The target was a tyrosine recombinase from Enterobacterales, or possibly one domain of it. The site was a largely helical surface with adjoining loops, and the binder was a nanobody. All structures and outcomes here came from prediction, not experiment.

Target sequence: MPNRRYLTESEVHRLLVAAKQGRNPERDCCLIWMCYIHGCRVSEISHWRLSDVDFASECIYIHRLKNGFSTIHPLYPIEKEVLFSWIAKRSSYKNAESDWVFLSRNGNRISRQVMTPTY

Starting nanobody: QVQLVESGGGLVQAGGSLRLSCAASGSISRYLVMGWYRQAPGKQRELVAVITIVGKTNYADSVEGRSTISSDNAKNTVYLQLSSLKPEDTAVYYCNAMRQGRDWYDGEAQYWGQGTQVTVSS

Backbone model:
Amino acid sequence: MPNRRYLTESEVHRLLVAAKQGRNPERDCCLIWMCYIHGCRVSEISHWRLSDVDFASECIYIHRLKNGFSTIHPLYPIEKEVLFSWIAKRSSYKNAESDWVFLSRNGNRISRQVMTPTY
Amino acid sequence: QVQLVESGGGLVQAGGSLRLSCAASGSISRYLVMGWYRQAPGKQRELVAVITIVGKTNYADSVEGRSTISSDNAKNTVYLQLSSLKPEDTAVYYCNAMRQGRDWYDGEAQYWGQGTQVTVSS
């Protein structure tokens, strides 16, 4: 499967439409926006922790998977909107006490499936 | 270091209302999300309502339409207003807060209050 460094605007639009009609619209829309804006792989974003979100500084600390340092990224208005919409809804998921930002319905850290194109 | 103190519980008749308060030591603006969970005897702890630092909320289905969560940053307090109370709402209600910022934590990611009893009689 190809791992892209970034999505095109057309790809983002199609993914957002599909996510809004899916079972986890707030989570998946947030994930799509974060991948698009930050140019991150799903495997990187799936490791984001709530403790890495610093709203007072309007930033998030992003951990790179390979030989990377934690980098500091600003949270733009659209990111804050989708992130906090998801954080509120996340309280209804199993294992919401977890520090992982993105949870499956079973309370586990999410897999890569949201960002993989379907045929 | 972080303390959450609940108040406002008690005995109430079915159909009545209560306002629960959770006072935090330090500023509530340091938490990404705060809210309320409850545990009835013999049951698992369950979500009631949460409010994020930016004011977005989420409610359990069982209390939606009958509850309102709010915050007052000046008082470092989160409130839960419950109305149209039912015997099924009888539980210990716990305040919960999830920290923000990685390098400033010196404990758990979440903090819990001691709980306040709510009893709804028929």

Numbering runs sequentially along each chain, not by an antibody scheme. Initially, CDR1 and CDR2 covered a hydrophobic patch around target Phe55 and Phe84, CDR2 followed the helix from Glu81 to Ser92, and CDR3 reached the loops around Val53 and Glu97. Each trial modified the baseline, the best design up to that point.

## Trial 1: The CDR2 salt bridge

K56W replaced a lysine that paired with target Glu81 and lay against Phe84 and Ser85. T57F changed a threonine grazing target Ala88, R102K a residue bonded backbone to backbone with target Ser51, and Y105H one without a steady partner. Together they produced much weaker predicted binding. No reliable pose emerged, so the lost charge pair and added bulk were only suspects.

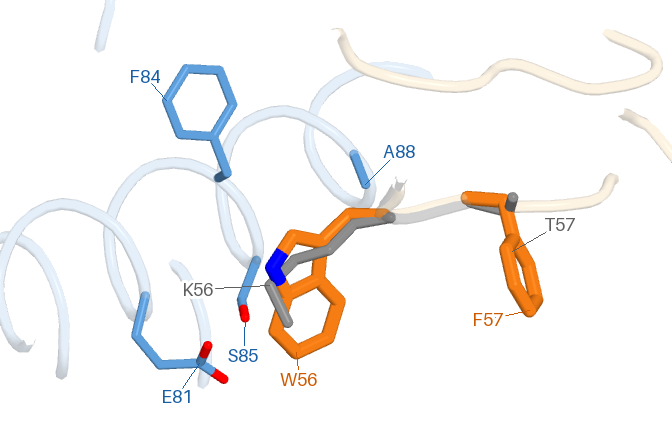
K56W and T57F overlaid on the baseline pose near target Glu81, Phe84 and Ala88, with old side chains gray, new ones orange and target residues blue. Dashes in these pictures mark polar contacts in a single prediction; only those that persist from model to model count as bonds in the text.

## Trial 2: Two small residues

T52S removed a methyl group beside target Phe84 and Ala88, while G101V replaced a glycine whose backbone bonded to target Val53. The pair likely made the nanobody a much looser binder than the baseline. It could not be placed confidently; lost packing or an awkward β-branch in CDR3 may have contributed.

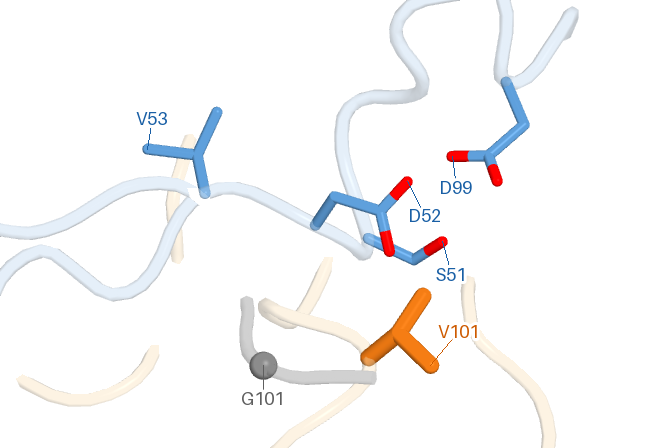
G101V overlaid on the baseline pose near target Ser51, Asp52 and Val53.

## Trial 3: Two amides

N58Y replaced an asparagine hydrogen-bonded to target Ser91, Ser92 and the Ala88 backbone. Q110N shortened a glutamine bonded to the backbone of target Glu97. With both in place, modelled binding was weaker than for the baseline. Both residues still touched the target but lost those hydrogen bonds, which probably outweighed a new one from binder Tyr37 to target Ser91.

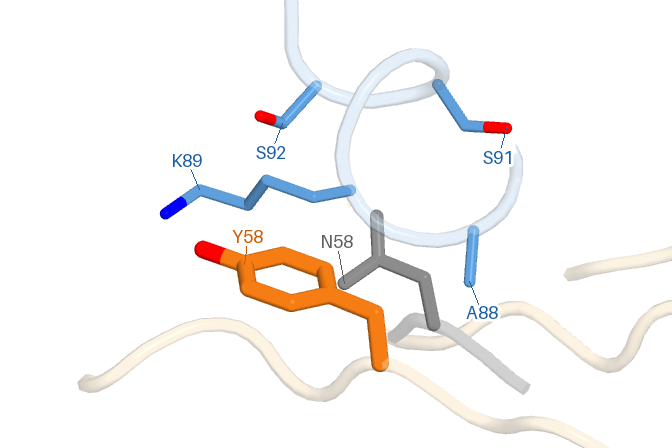
N58Y beside target Ala88, Lys89, Ser91 and Ser92.

## Trial 4: Arginine beside the helix

N58R changed the same asparagine, which also rested on target Lys89, and Y105S trimmed the unengaged CDR3 tyrosine. The result was far weaker predicted binding, with no dependable pose. Arginine was plausibly too long to reproduce the amide's bonds, and brought positive charge near that lysine.

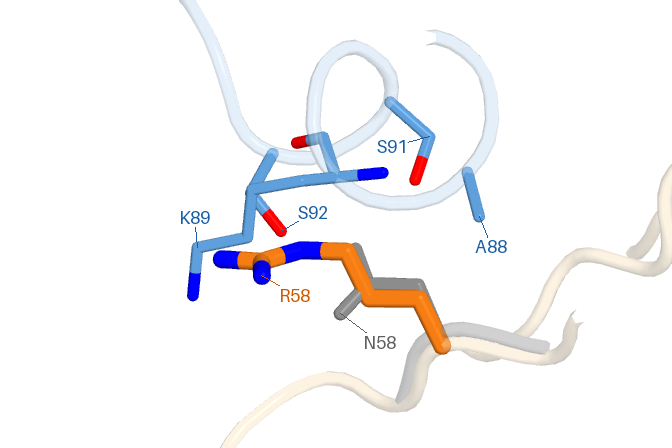
N58R overlaid on the baseline pose near target Ala88, Lys89 and Ser92.

## Trial 5: Along CDR2

I53V shortened a side chain touching target Phe55 and Phe84. K56P and N58T replaced the polar partners of the target helix, and R102H changed the neighbour of target Ser51. These likely made a much looser binder. Without a credible pose, strain from proline could not be separated from the loss of polar contacts.

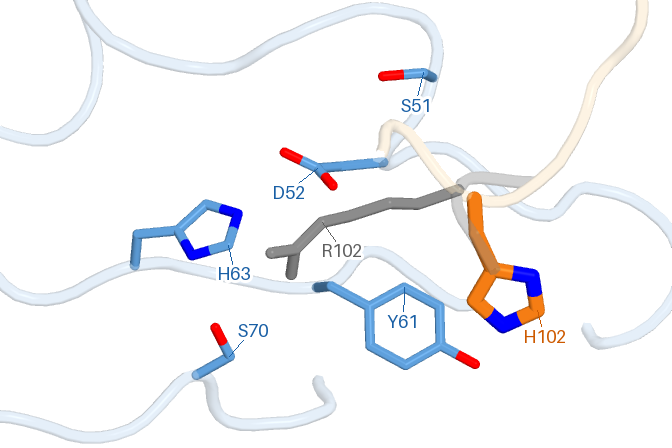
R102H overlaid on the baseline pose near target Ser51, Asp52 and Tyr61.

## Trial 6: Similar side chains and an added charge

I53L and K56R altered the contacts with the target's phenylalanines and Glu81, while W104Y and Y105R changed CDR3 residues lacking steady partners. Predicted binding was about the same as for the baseline, which was retained. Binder Leu53 kept target Phe84 but lost Phe55, and binder Arg56 lost the salt bridge. A new bridge from binder Arg105 to target Asp52 may have compensated.

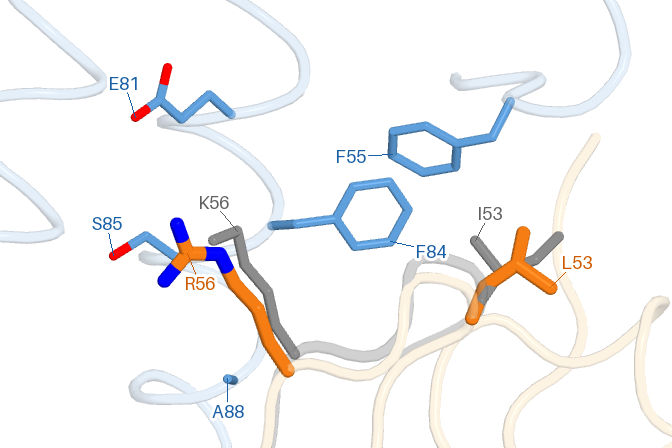
K56R and I53L beside target Phe55, Glu81 and Phe84.

## Trial 7: The CDR1 leucine

L32M replaced a leucine nestled among target Leu50, Val53 and Phe84, and R102Y put a ring beside target Ser51. What they produced was much weaker computed binding. No trustworthy pose remained; flexible methionine may have filled the patch less well, or the arginine may have mattered beyond its backbone bond.

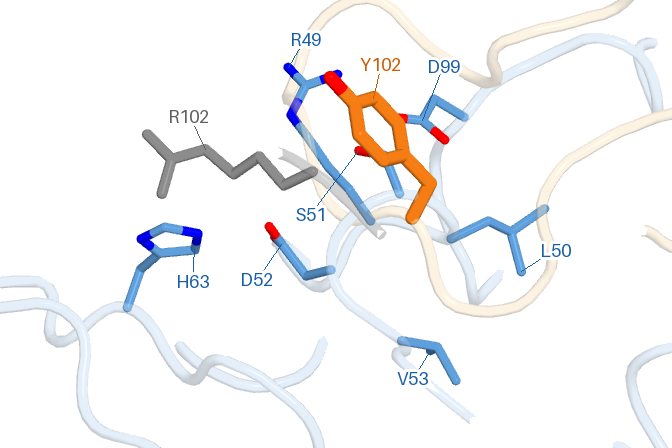
R102Y overlaid on the baseline pose near target Ser51, Asp52 and Asp99.

## Trial 8: Larger hydrophobes

V50L enlarged a CDR2 valine touching target Ser91, and R102W again changed the partner of target Ser51. The nanobody likely became a far looser binder, and its placement was uncertain. Crowding at the helix or the loss of positive charge near the target's aspartates could have been responsible.

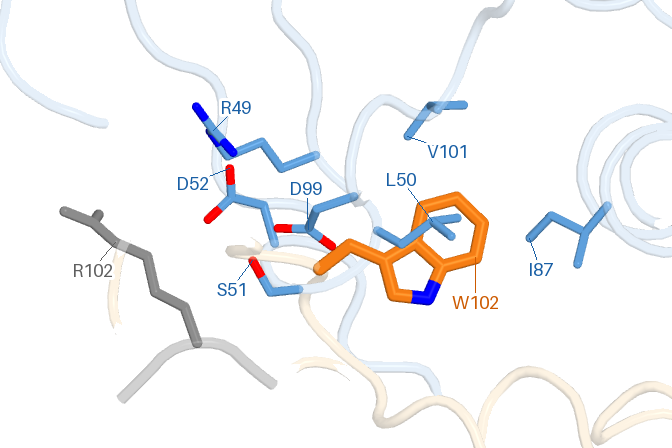
R102W overlaid on the baseline pose near target Ser51, Asp52 and Asp99.

## Trial 9: Trading methyl and hydroxyl

V50T added polarity against target Ser91, while T57V removed it at the fringe of target Ala88. With these in place, predicted binding was much weaker, and no pose was convincing. Since both swaps roughly preserved shape, polarity probably mattered at one or both positions.

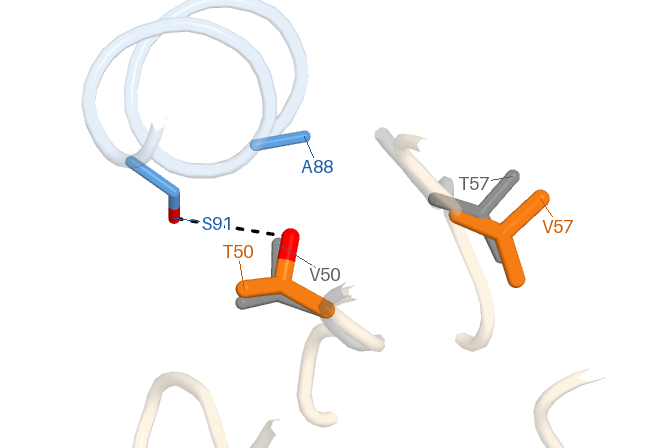
V50T and T57V beside target Ala88 and Ser91.

## Trial 10: Aromatics in all three loops

L32W enlarged the leucine on the target's hydrophobic patch, and N58Y replaced the amide bonded to its helix. G101S and R102Y changed the backbone partners of target Val53 and Ser51. The combination gave far weaker modelled binding. No pose was firm enough to explain this, though tyrosine at binder position 58 had already failed to keep the hydrogen bonds.

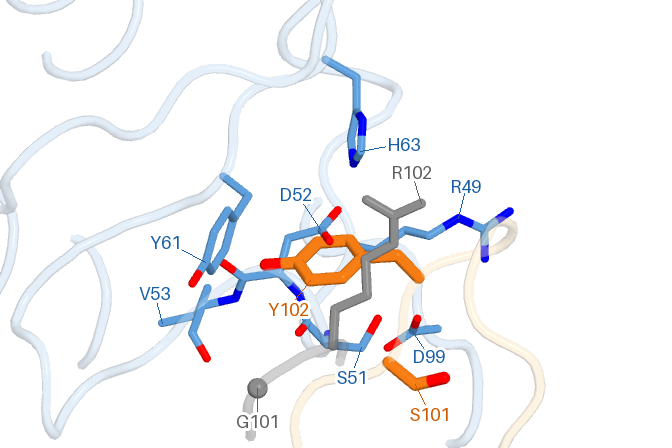
R102Y and G101S overlaid on the baseline pose near target Ser51, Val53 and Tyr61.

## Trial 11: Tyrosines in CDR3

V54I enlarged a contact with target Phe55 and Phe84. G101Y and Q110Y replaced the partners of target Val53 and Glu97, and D106G removed an unengaged carboxylate. Together they likely made a tighter binder, which became the baseline.

Binder Ile54 kept both phenylalanines, and Tyr101 lay against target Ser51 in place of the earlier backbone bond. Binder Tyr110 rested on target Glu97 and bonded to the Ala96 backbone, while binder Tyr37 bonded to the backbone of target Ser91. Broader packing may have helped, as may less negative charge facing an acidic site, but no substitution was isolated.

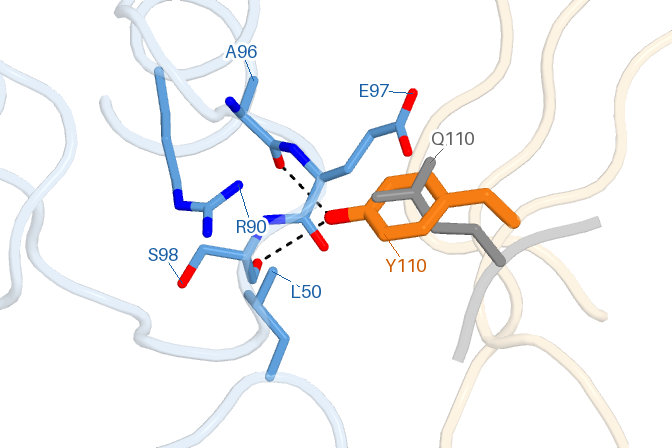
Q110Y beside target Arg90, Ala96 and Glu97.

## Trial 12: Reshaping the aliphatic contacts

V50L changed the valine now touching target Ala88 and Ser91, and I53V and I54L reshaped the pair on the target's phenylalanines. R102N replaced an arginine that now only brushed target Asp54. Predicted binding was much weaker than for the new baseline. No reliable pose emerged, but the result hinted that CDR2 needed particular shapes as well as hydrophobicity.

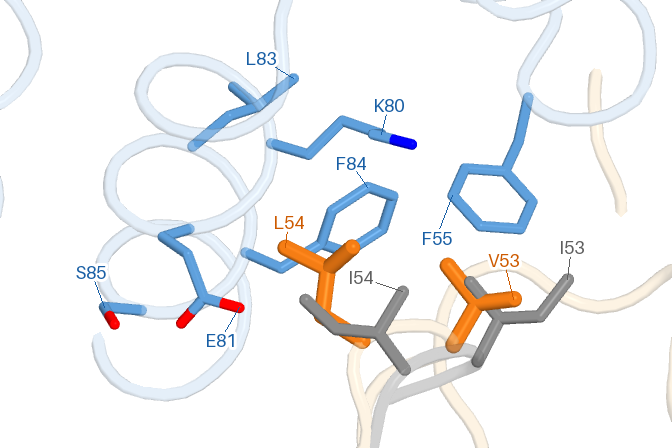
I54L and I53V overlaid on the baseline pose near target Phe55 and Phe84.

## Trial 13: Around target Ala88

V50I and N58W enlarged two residues resting on target Ala88, the asparagine also bonding to its backbone. They produced far weaker computed binding and no settled pose. The nanobody may have sat too close to this helix to accept more bulk.

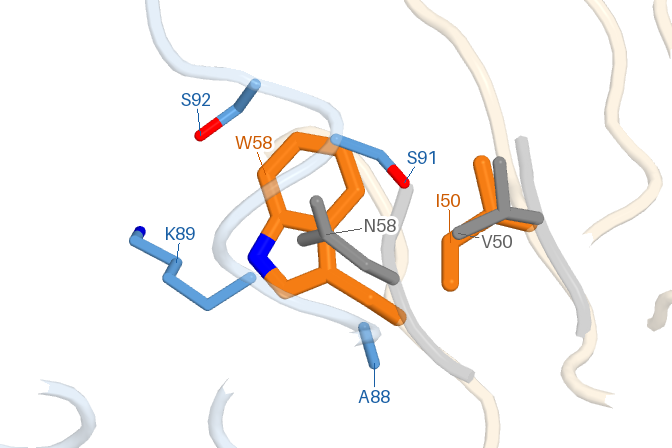
N58W and V50I beside target Ala88, Lys89 and Ser91.

## Trial 14: Around target Phe84

L32Q put an amide where leucine met target Val53 and Phe84, and T52I enlarged the threonine against target Phe84 and Ala88. This likely made a much looser binder. Its placement was unresolved, but burying a polar group or disturbing the threonine's fit could have been costly.

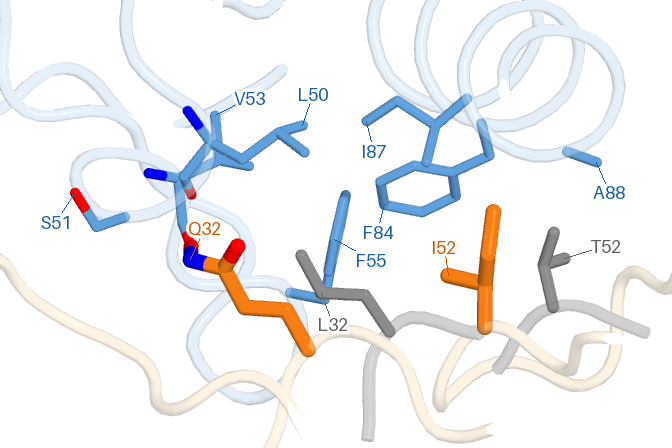
L32Q and T52I beside target Val53, Phe84 and Ala88.

## Trial 15: An acid in CDR3

Q100D replaced a glutamine bonded to the backbones of target Phe55 and Ala56, and W104Y changed a ring with no steady contact. With both in place, predicted binding was stronger, and both were carried forward. Binder Asp100 still touched target Phe55 without those bonds, binder Tyr104 stayed unengaged, and binder Arg102 gained a bond to the backbone of target Ser51. These contacts did not clearly explain the improvement.

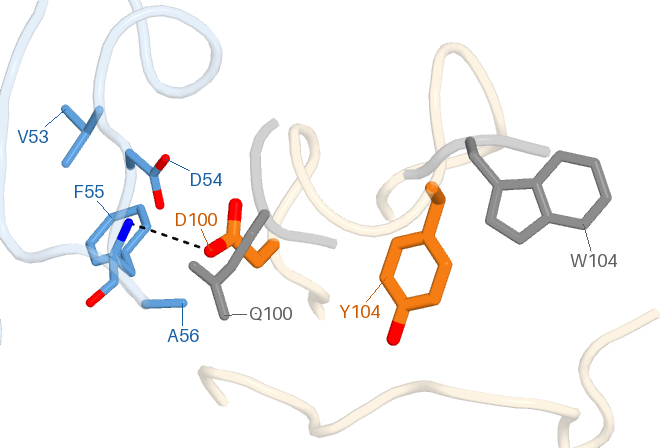
Q100D and W104Y with target Asp54, Phe55 and Ala56.

## Trial 16: Amides at the base of CDR3

M98Q replaced a methionine lying on target Leu50. Y110N removed a ring that covered target Ala96 and Glu97 and bonded to Arg90 and the Ala96 backbone. The outcome was weaker modelled binding. Binder Gln98 only skimmed the target, and although Asn110 bonded to target Glu97, that probably did not repay the lost packing.

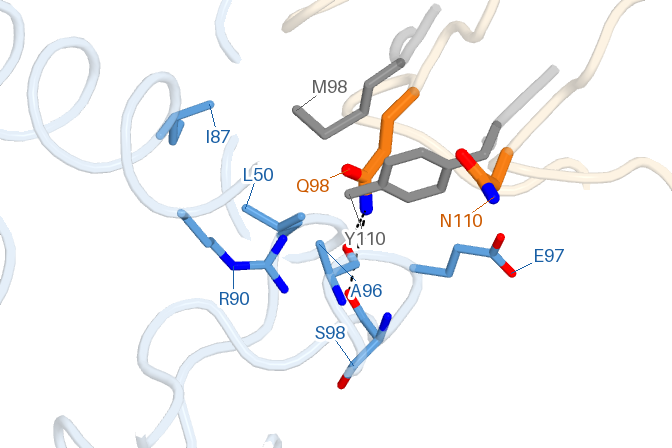
Y110N and M98Q beside target Leu50, Arg90 and Glu97.

## Trial 17: A charge and a ring

M98R changed the same methionine on target Leu50, and A109Y enlarged an alanine with no steady partner. The pair likely made the nanobody a tighter binder than the baseline, and was kept.

Binder Arg98 still lay on target Leu50, formed a salt bridge with Asp99, and bonded to the backbones of Ala96, Glu97 and Ser98. Its aliphatic stem and charged tip apparently suited this boundary between nonpolar and acidic surfaces, despite nearby target Arg90. Binder Tyr109 also gained a contact with target Ser51, so the credit could not be divided.

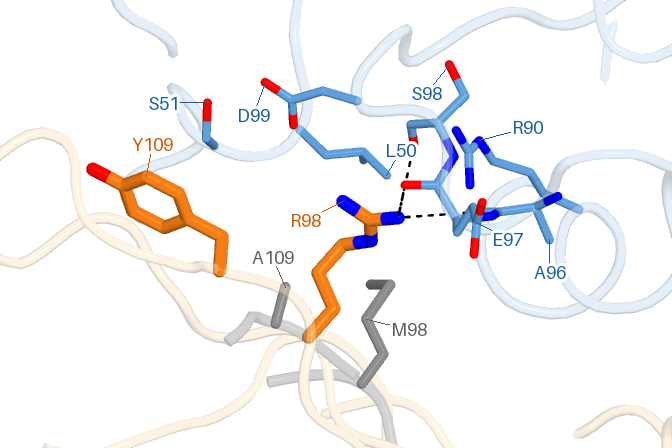
M98R and A109Y beside target Leu50, Ser51, Glu97 and Asp99.

## The resulting design

The best design came from trial 17 and carried V54I, M98R, Q100D, G101Y, W104Y, D106G, A109Y and Q110Y. Its predicted binding was far stronger than at the start, with a confidently modelled interface.

Final nanobody: QVQLVESGGGLVQAGGSLRLSCAASGSISRYLVMGWYRQAPGKQRELVAVITIIGKTNYADSVEGRSTISSDNAKNTVYLQLSSLKPEDTAVYYCNARRDYRDYYGGEYYYWGQGTQVTVSS

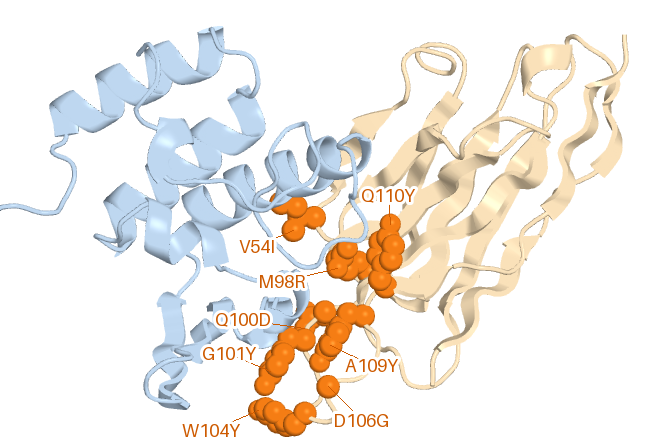
The final complex, with the target pale blue, the binder pale orange and the substituted side chains as orange spheres.

The predictions favored branched aliphatic residues at binder positions 32, 53 and 54 over the target's Phe55 and Phe84 patch. Along the target helix, they favored the binder's compact Val50 and Thr52, its hydrogen-bonding Asn58, and Lys56 opposite target Glu81. In CDR3, they favored arginine at 98, spanning target Leu50 and Asp99, and tyrosines at 101, 109 and 110. In the final model, binder Tyr101 covered target Asp52, Asp54 and Tyr61, and it and binder Asp100 bonded to the backbones of target Val53 and Phe55, respectively.

The predictions disfavored amides at binder positions 98 and 110 together, and every variant that changed binder Leu32, Val50, Thr52, Thr57, Asn58 or Arg102, although none of these was tested alone. Overall, they favored preserving the close fit against the helix while adding packing and hydrogen bonds through CDR3.